A phenylalanine on a strand is the lone aromatic residue of this binding site, which also takes in a helix and nearby loops. It belongs to the target, a DUF2922 domain-containing protein from Salinicoccus, and the partner is a 75-residue minibinder.

Target sequence, possibly one domain of the protein: MEKRLVVVFNTDANRRFTMNFRNPDEGLTETELLEAADKLIASNALDPTQGKPVNVESAKVVSTETQIII

Starting binder: SEEELKQFSPAEIREISRKALNLLEAALILKSPEARRDRSILLSFLLNSMPPKLRPVATVTMRRWFRERFGGENQ

Predicted complex (target, then binder):
Amino acid sequence: MEKRLVVVFNTDANRRFTMNFRNPDEGLTETELLEAADKLIASNALDPTQGKPVNVESAKVVSTETQIII
Amino acid sequence: SEEELKQFSPAEIREISRKALNLLEAALILKSPEARRDRSILLSFLLNSMPPKLRPVATVTMRRWFRERFGGENQ
């Protein structure tokens, strides 16, 4: 089973910017998620064509399981 | 490479380093303890998330941060 944290940001151009983080902390709380998101936004380390991220639209953990039949 | 750092002013180096460390700190909050310890995979992910222009300074900055915190891997 593979887990990805999918974070969607609203941008200052009224668009969406998505980041995927593999192997998220299983004990990740909402407070920790928002703290990390604030650091990402304040970092100005990302330059998405969609515009500057300004806040989090949504965050979810997506789990993928592969069954090998043959 | 550190040779690529010569194309950046000291002010640019400081600013890019600050950006790189903020990104690294955020990723450390989000990632499992196992993922934090795999420095090669974590750094590859973070550097690929940054504009290529910034990567020479960011690479040196993030590698130095790990060396200072966890020591050299060549020990």

Every structure and binding effect here, however believable, is a computed prediction rather than a measurement. Each mutant is made from the working design, the best binder so far.

What happens with p.Leu54Gly, in the binder's fifth helix?

Prediction: It is predicted to destabilize the complex severely. Leu54 only grazes target Ala45, yet the mutant has no reliable bound position. So slight a contact does not explain the loss; the leucine may instead support the binder's own fold.

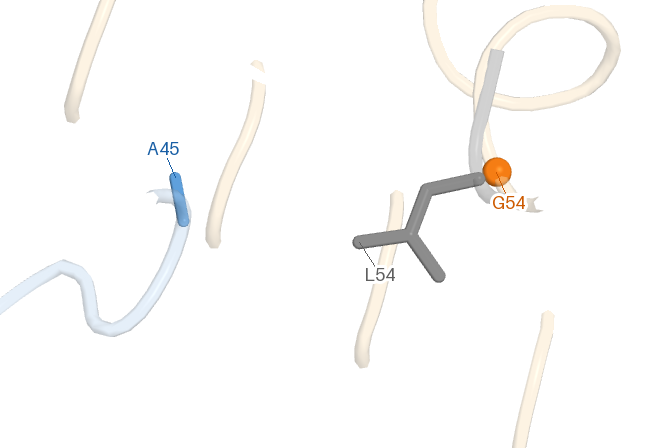
The p.Leu54Gly mutant laid onto the earlier pose near target Ala45, with the old side chain gray, the new one orange and target residues blue. Throughout, dashed lines are the polar contacts of just the one model drawn; the text counts only contacts that most of the models share.

What does p.Phe45Trp do in the fourth helix?

Prediction: Computed stability stays about the same, so Phe45 remains. The phenylalanine lies against target Asn20 and Phe21, while tryptophan meets target Met19, Phe21 and Leu40. This largely nonpolar patch seems to accept either aromatic ring.

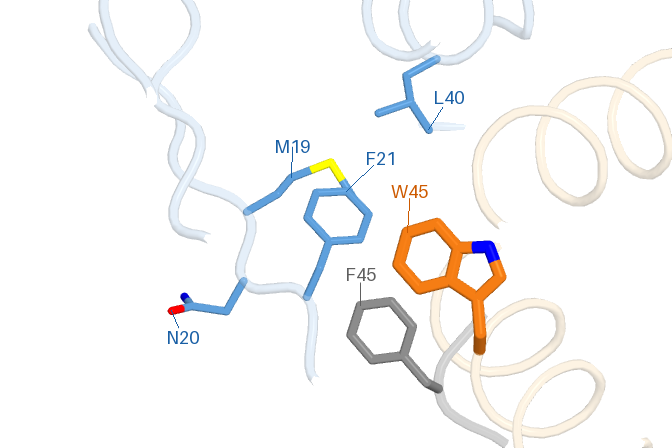
Binder p.Phe45Trp with target Met19, Asn20, Phe21 and Leu40.

How does p.Leu30Asp, in the second helix, fare?

Prediction: A large destabilization is expected. Leu30 nestles among target Leu5, Phe21, Leu28, Leu33 and Ala36, and its backbone hydrogen-bonds to that of target Asp25. With aspartate, the binder cannot be placed with confidence. Burying a charge in this hydrophobic pocket probably strips away its water without supplying a partner.

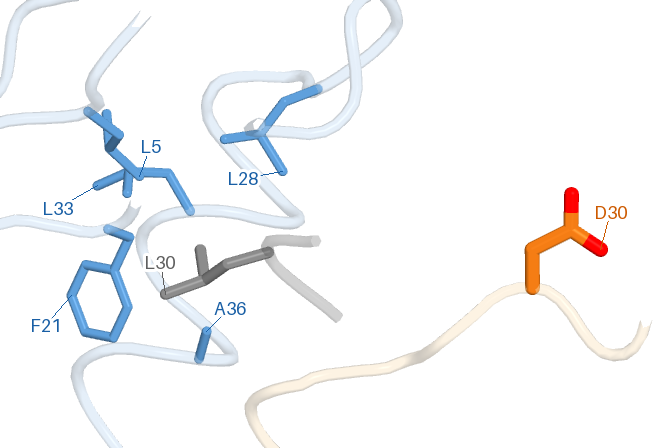
The p.Leu30Asp mutant laid onto the earlier pose, with target Leu5, Phe21, Leu28, Leu33 and Ala36.

What about p.Glu25Trp, on the same helix?

Prediction: The complex is predicted to be strongly destabilized. Glu25 forms a salt bridge with target Lys39, whereas the mutant finds no convincing binding arrangement. Tryptophan cannot pair with the lysine's charge as a carboxylate does, and its bulk may add to the cost.

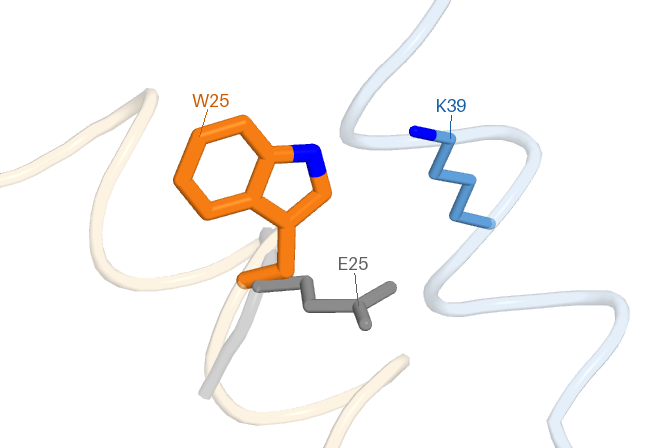
Binder p.Glu25Trp beside target Lys39.

What follows from p.Leu23Gly, also in the second helix?

Prediction: This substitution is predicted to destabilize the complex greatly. Leu23 rests against target Ala45, and with glycine the binder's placement becomes uncertain. Glycine removes the nonpolar side chain and makes a helix more flexible, either of which could matter.

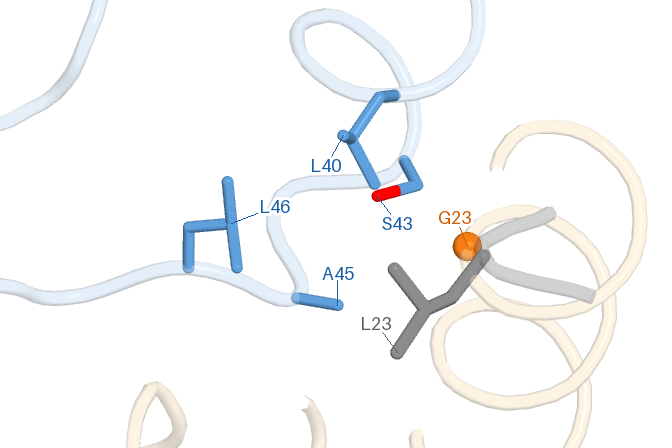
Binder p.Leu23Gly with target Leu40, Ser43, Ala45 and Leu46.

How does the complex respond to p.Ser44Asp, in the fourth helix?

Prediction: It is predicted to be stabilized, and this mutant becomes the working design. Ser44 has no persistent contact with the target, while aspartate just reaches target Arg22. Attraction between opposite charges is a plausible reason, although no salt bridge appears.

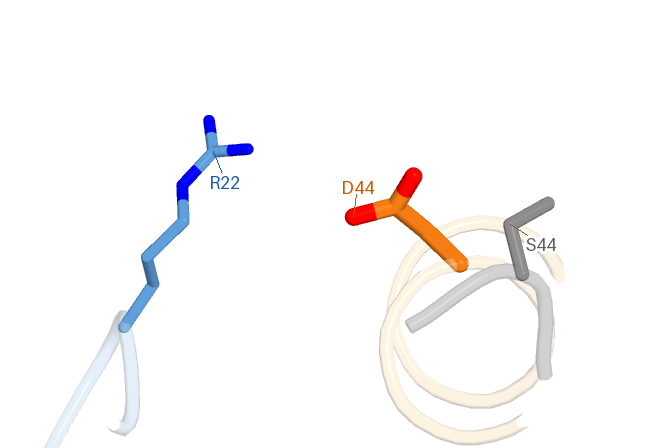
Binder p.Ser44Asp near target Arg22.

What comes of p.Lys31Gln/p.Pro33Ala, in a loop and the adjoining third helix?

Prediction: The pair is predicted to destabilize the complex. Gln31 keeps the hydrogen bond that lysine makes to the backbone of target Arg22. Ala33 gives up proline's faint contact with target Asp25, and binder Arg36 loses its salt bridge to that aspartate. Proline's rigidity may help shape this corner, but neither substitution is tested alone.

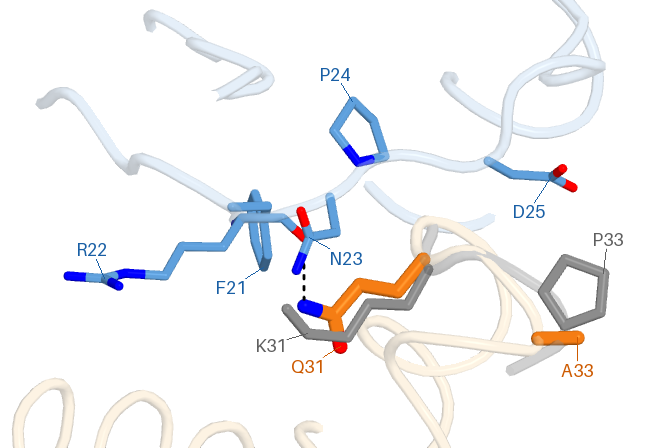
Binder p.Lys31Gln/p.Pro33Ala along target residues Phe21 to Asp25.

What comes of p.Ala26Gly/p.Lys31Gln, in the second helix and that same loop?

Prediction: Together they are predicted to stabilize the complex, and both enter the working design. Ala26 presses on target Leu40, whereas Gly26 lightly brushes target Ala36, Lys39 and Leu40. Gln31 preserves the bond to the backbone of target Arg22. Binder Leu23 gains contact with target Leu46, and binder Phe45 with target Met19 and Asn20, although binder Arg36 again loses its salt bridge. Removing a methyl group may let the surfaces settle together, but the credit belongs to the pair.

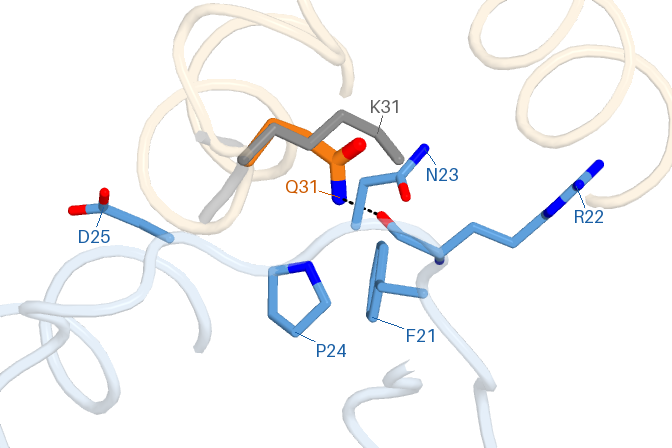
The p.Lys31Gln substitution along target residues Phe21 to Asp25.

What is the effect of p.Ala27Leu/p.Ile29Val, both in the second helix?

Prediction: The modelled complex is sharply destabilized. Ala27 skims target Phe21 and Leu40, and leucine makes fuller contact with that phenylalanine. Ile29 spans Glu32, Glu35, Ala36 and Lys39 on the target helix, of which the shorter valine keeps only Glu32 and Ala36. Crowding at position 27, lost coverage at 29, or both could be responsible.

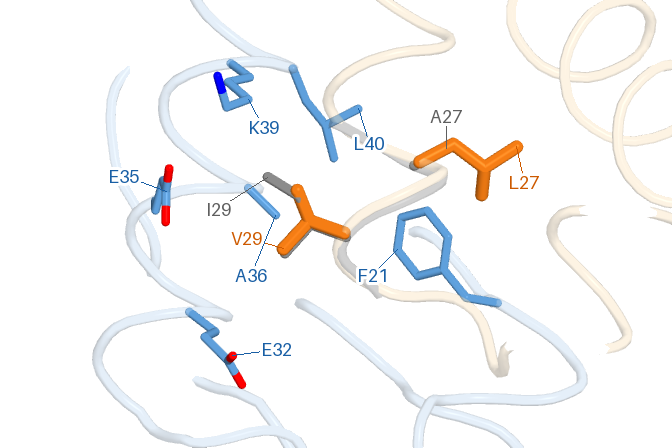
Binder p.Ala27Leu/p.Ile29Val with target Phe21, Glu32, Glu35, Ala36, Lys39 and Leu40.

Where does p.Lys19Val/p.Ile29Lys, along the same helix, lead?

Prediction: It leads to a large predicted destabilization. Lys19 lies against target Asn44 and Ala45, and Ile29 against the target helix, but the mutant yields no trustworthy bound structure. Valine may be too short to replace the lysine, and Lys29 may be repelled by target Lys39 despite the nearby glutamates. Their separate effects are unknown.

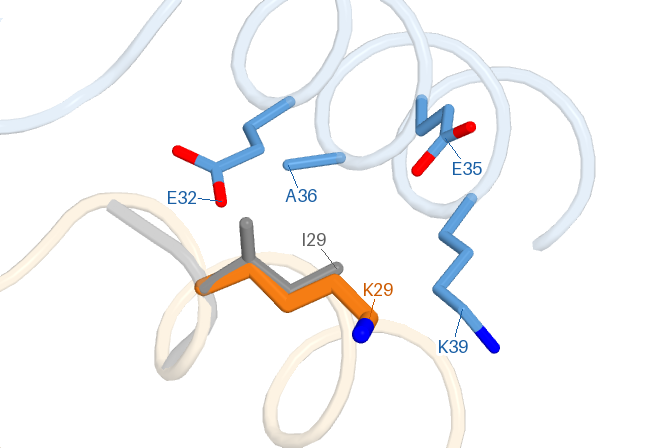
The p.Ile29Lys substitution with target Glu32, Glu35, Ala36 and Lys39.

How does p.Glu25Ile fare?

Prediction: Isoleucine is expected to destabilize the complex heavily. It still touches target Lys39, but the salt bridge is gone. Binder Lys19 picks up target Ser43, while binder Ala35 loses target Asn23. Taken with the tryptophan mutant, this suggests that position 25 contributes through its negative charge.

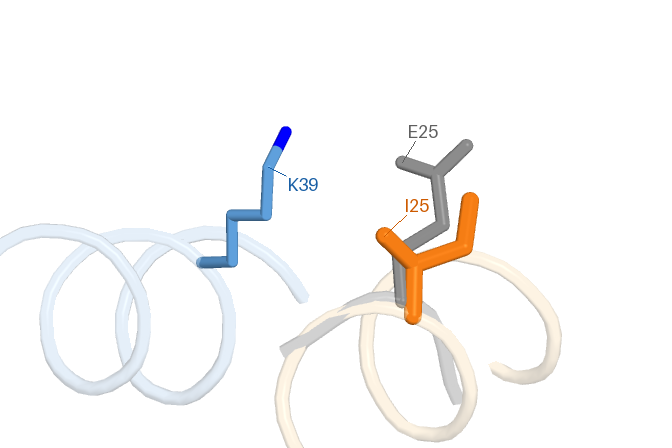
Binder p.Glu25Ile beside target Lys39.

What does p.Ala27Pro do?

Prediction: Severe destabilization is predicted. Ala27 has only glancing contact with target Phe21 and Leu40, yet proline leaves the binder without a well-defined docking position. Proline lacks the backbone amide hydrogen needed within a helix, so it probably distorts the segment carrying binder Leu23, Glu25 and Leu30.

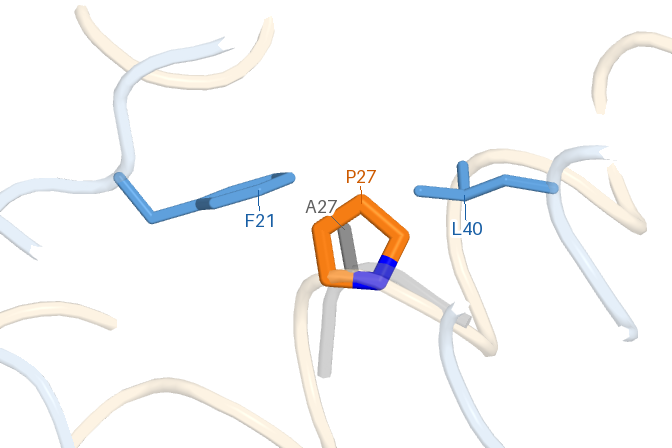
Binder p.Ala27Pro with target Phe21 and Leu40.

What if an aromatic ring enters with p.Leu23Tyr?

Prediction: The complex is predicted to be greatly destabilized. Leucine contacts target Ala45 and Leu46, and tyrosine reaches target Met19 and Leu40 as well. Binder Arg36 regains its salt bridge to target Asp25, while binder Phe45 loses target Asn20. The contacts alone do not account for the loss, though a bulky ring with a hydroxyl may fit this nonpolar space poorly.

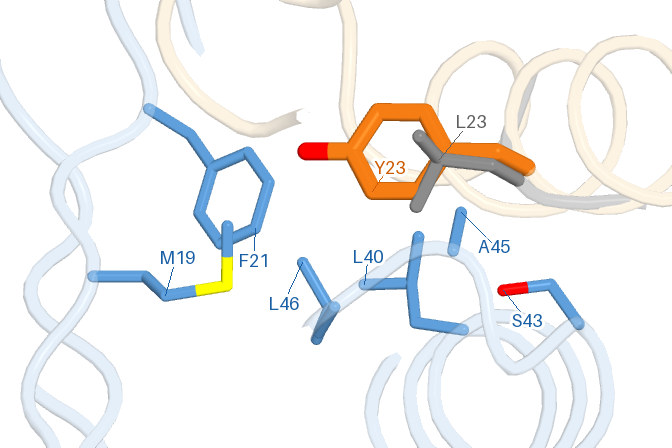
Binder p.Leu23Tyr among target Met19, Phe21, Leu40, Ser43, Ala45 and Leu46.

What happens with p.Gly26Asp, facing the target helix?

Prediction: Aspartate is predicted to destabilize the complex. It leans on target Lys39, where glycine only skims the helix. Binder Gln31 gains target Phe21, and binder Asp38 forms a salt bridge with target Arg22. However, binder Lys19, Asn22 and Ile29 lose target Asn44, Ser43 and Glu32, respectively. The added side chain may wedge the helices apart.

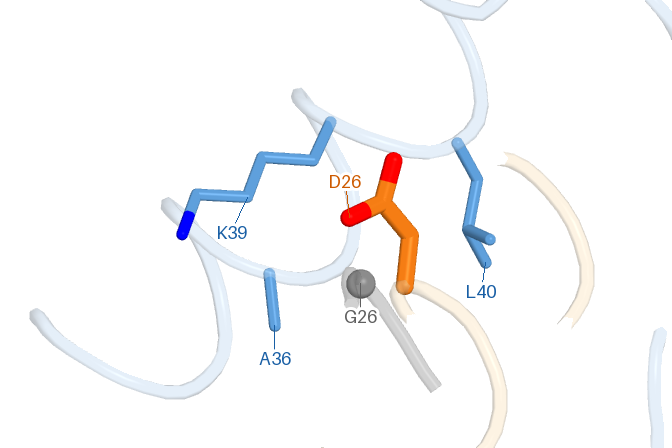
Binder p.Gly26Asp with target Ala36, Lys39 and Leu40.

What is the result of p.Leu23Ala?

Prediction: The computed effect is destabilizing. In place of leucine's packing against target Ala45 and Leu46, alanine makes only marginal contact with target Leu40, Ser43 and Ala45. Binder Glu25 adds packing against target Lys39 and binder Arg36 recovers its salt bridge, but binder Gln31 and Ala35 lose their links to target Arg22 and Asn23. A methyl group seems too small for this space.

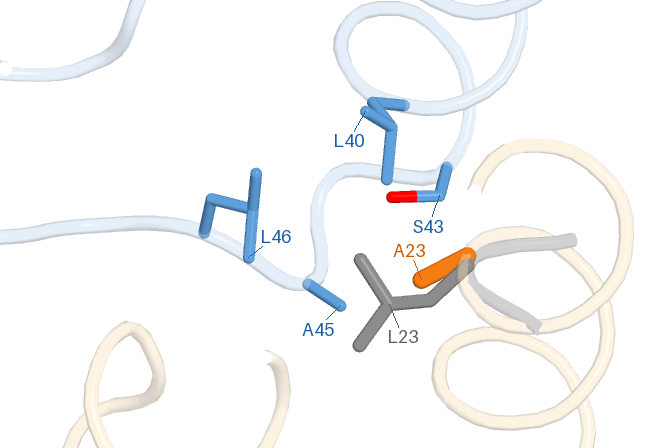
Binder p.Leu23Ala with target Leu40, Ser43, Ala45 and Leu46.

How does p.Asn22Ser, in the second helix, affect the complex?

Prediction: It is predicted to stabilize the complex and joins the working design. Serine keeps asparagine's contact with target Ser43 and adds a hydrogen bond to the backbone of target Lys39. Binder Lys19 now meets target Ser43 too. The shorter side chain probably puts its hydroxyl at a suitable distance from the target helix.

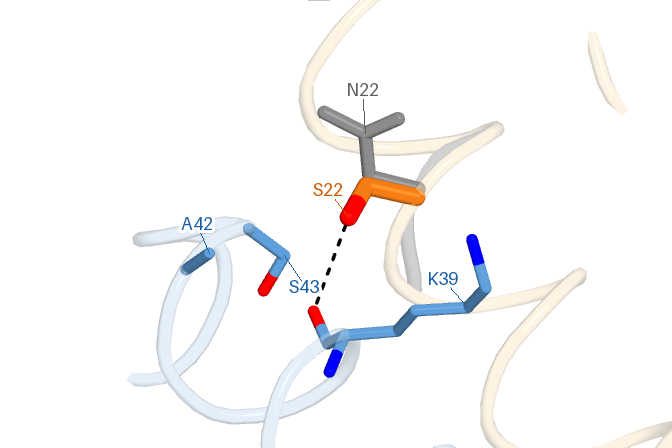
Binder p.Asn22Ser with target Lys39, Ala42 and Ser43.

What about p.Ile29Val/p.Ser32Asn, in that helix and the following loop?

Prediction: This combination is expected to destabilize the complex. Val29 touches target Leu28 and Ala36 but gives up target Glu32, Glu35 and Lys39. Asn32 retains the backbone hydrogen bond with target Asn23 and adds packing there. Binder Ser22 loses its hydrogen bond, and binder Lys19 and Leu30 lose target Ser43 and Leu28, respectively. Valine's shorter reach is a possible cause, as in the earlier pair, but is not isolated.

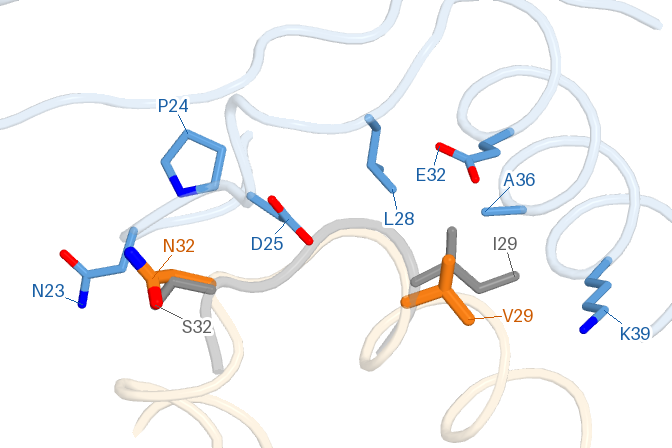
Binder p.Ile29Val/p.Ser32Asn with target Asn23 to Asp25, Leu28, Glu32, Ala36 and Lys39.

What does p.Ser49Gln do in the fourth helix?

Prediction: Modelled stability is essentially unchanged, and the working design keeps serine. Ser49 sits at the fringe of target Met19, Ala45 and Leu46, while glutamine settles against the methionine. That firmer contact brings no evident benefit.

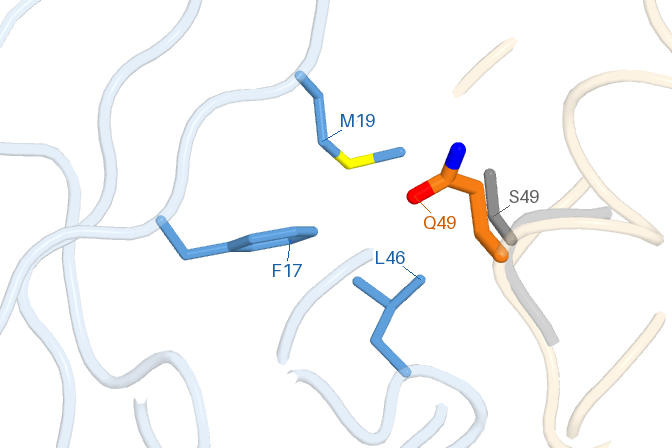
Binder p.Ser49Gln with target Phe17, Met19 and Leu46.

How does p.Leu23Ala fare with binder Ser22 beside it?

Prediction: Here it is predicted to destabilize the complex strongly. Alanine again trades leucine's packing for faint contact with target Leu40, Ser43 and Ala45. Binder Ser22 loses its bond to target Lys39, and binder Lys19 and Ala35 lose target Ser43 and Asn23. Leucine may hold the neighboring serine in position, which would explain the greater cost this time.

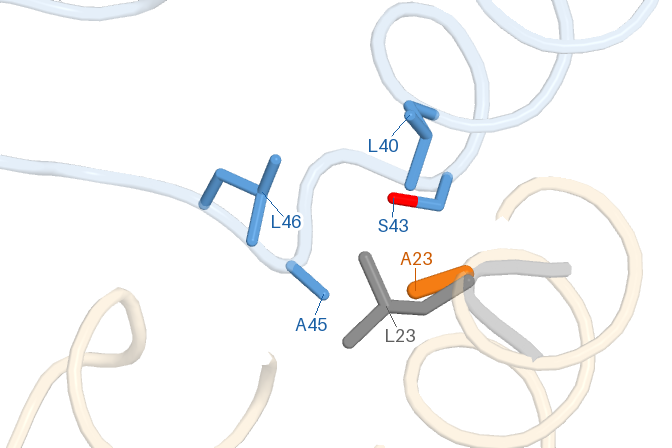
Binder p.Leu23Ala facing target Leu40, Ser43, Ala45 and Leu46.

Which design is best overall?

It is the working design carrying p.Asn22Ser/p.Ala26Gly/p.Lys31Gln/p.Ser44Asp. Together these substitutions are predicted to stabilize the complex greatly relative to the start, and the interface is modelled with confidence.

Final binder: SEEELKQFSPAEIREISRKALSLLEGALILQSPEARRDRSILLDFLLNSMPPKLRPVATVTMRRWFRERFGGENQ

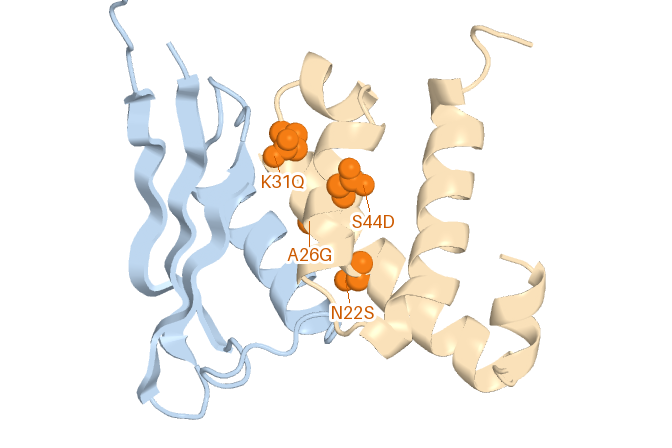
The whole final complex, with the target pale blue, the binder pale orange and side chains that differ from the start as orange spheres.

What does this target want from a binder?

The predictions favor an interface carried by the binder's second helix. Leu30 fills the hydrophobic pocket around target Phe21, Leu23 supplies a medium-sized aliphatic group against target Ala45 and Leu46, and Glu25 pairs its charge with target Lys39. Ile29 and Lys19 appear worth keeping, though they are changed only in pairs. Small residues suit the closest approach to the target helix: a hydrogen-bonding serine at 22, alanine at 27 and glycine at 26, the last favored together with Gln31.

Beyond that helix, the predictions favor hydrogen bonds from binder positions 31 and 32 to the backbone of target Arg22 and Asn23, an aspartate at 44 near that arginine, and either phenylalanine or tryptophan at 45. They disfavor aspartate at 26 or 30, nonpolar replacements at 25, much smaller or larger side chains at 23, proline at 27 and glycine at 54. Extra contacts alone are a poor guide, since several mutants gain them and are still predicted to destabilize the complex.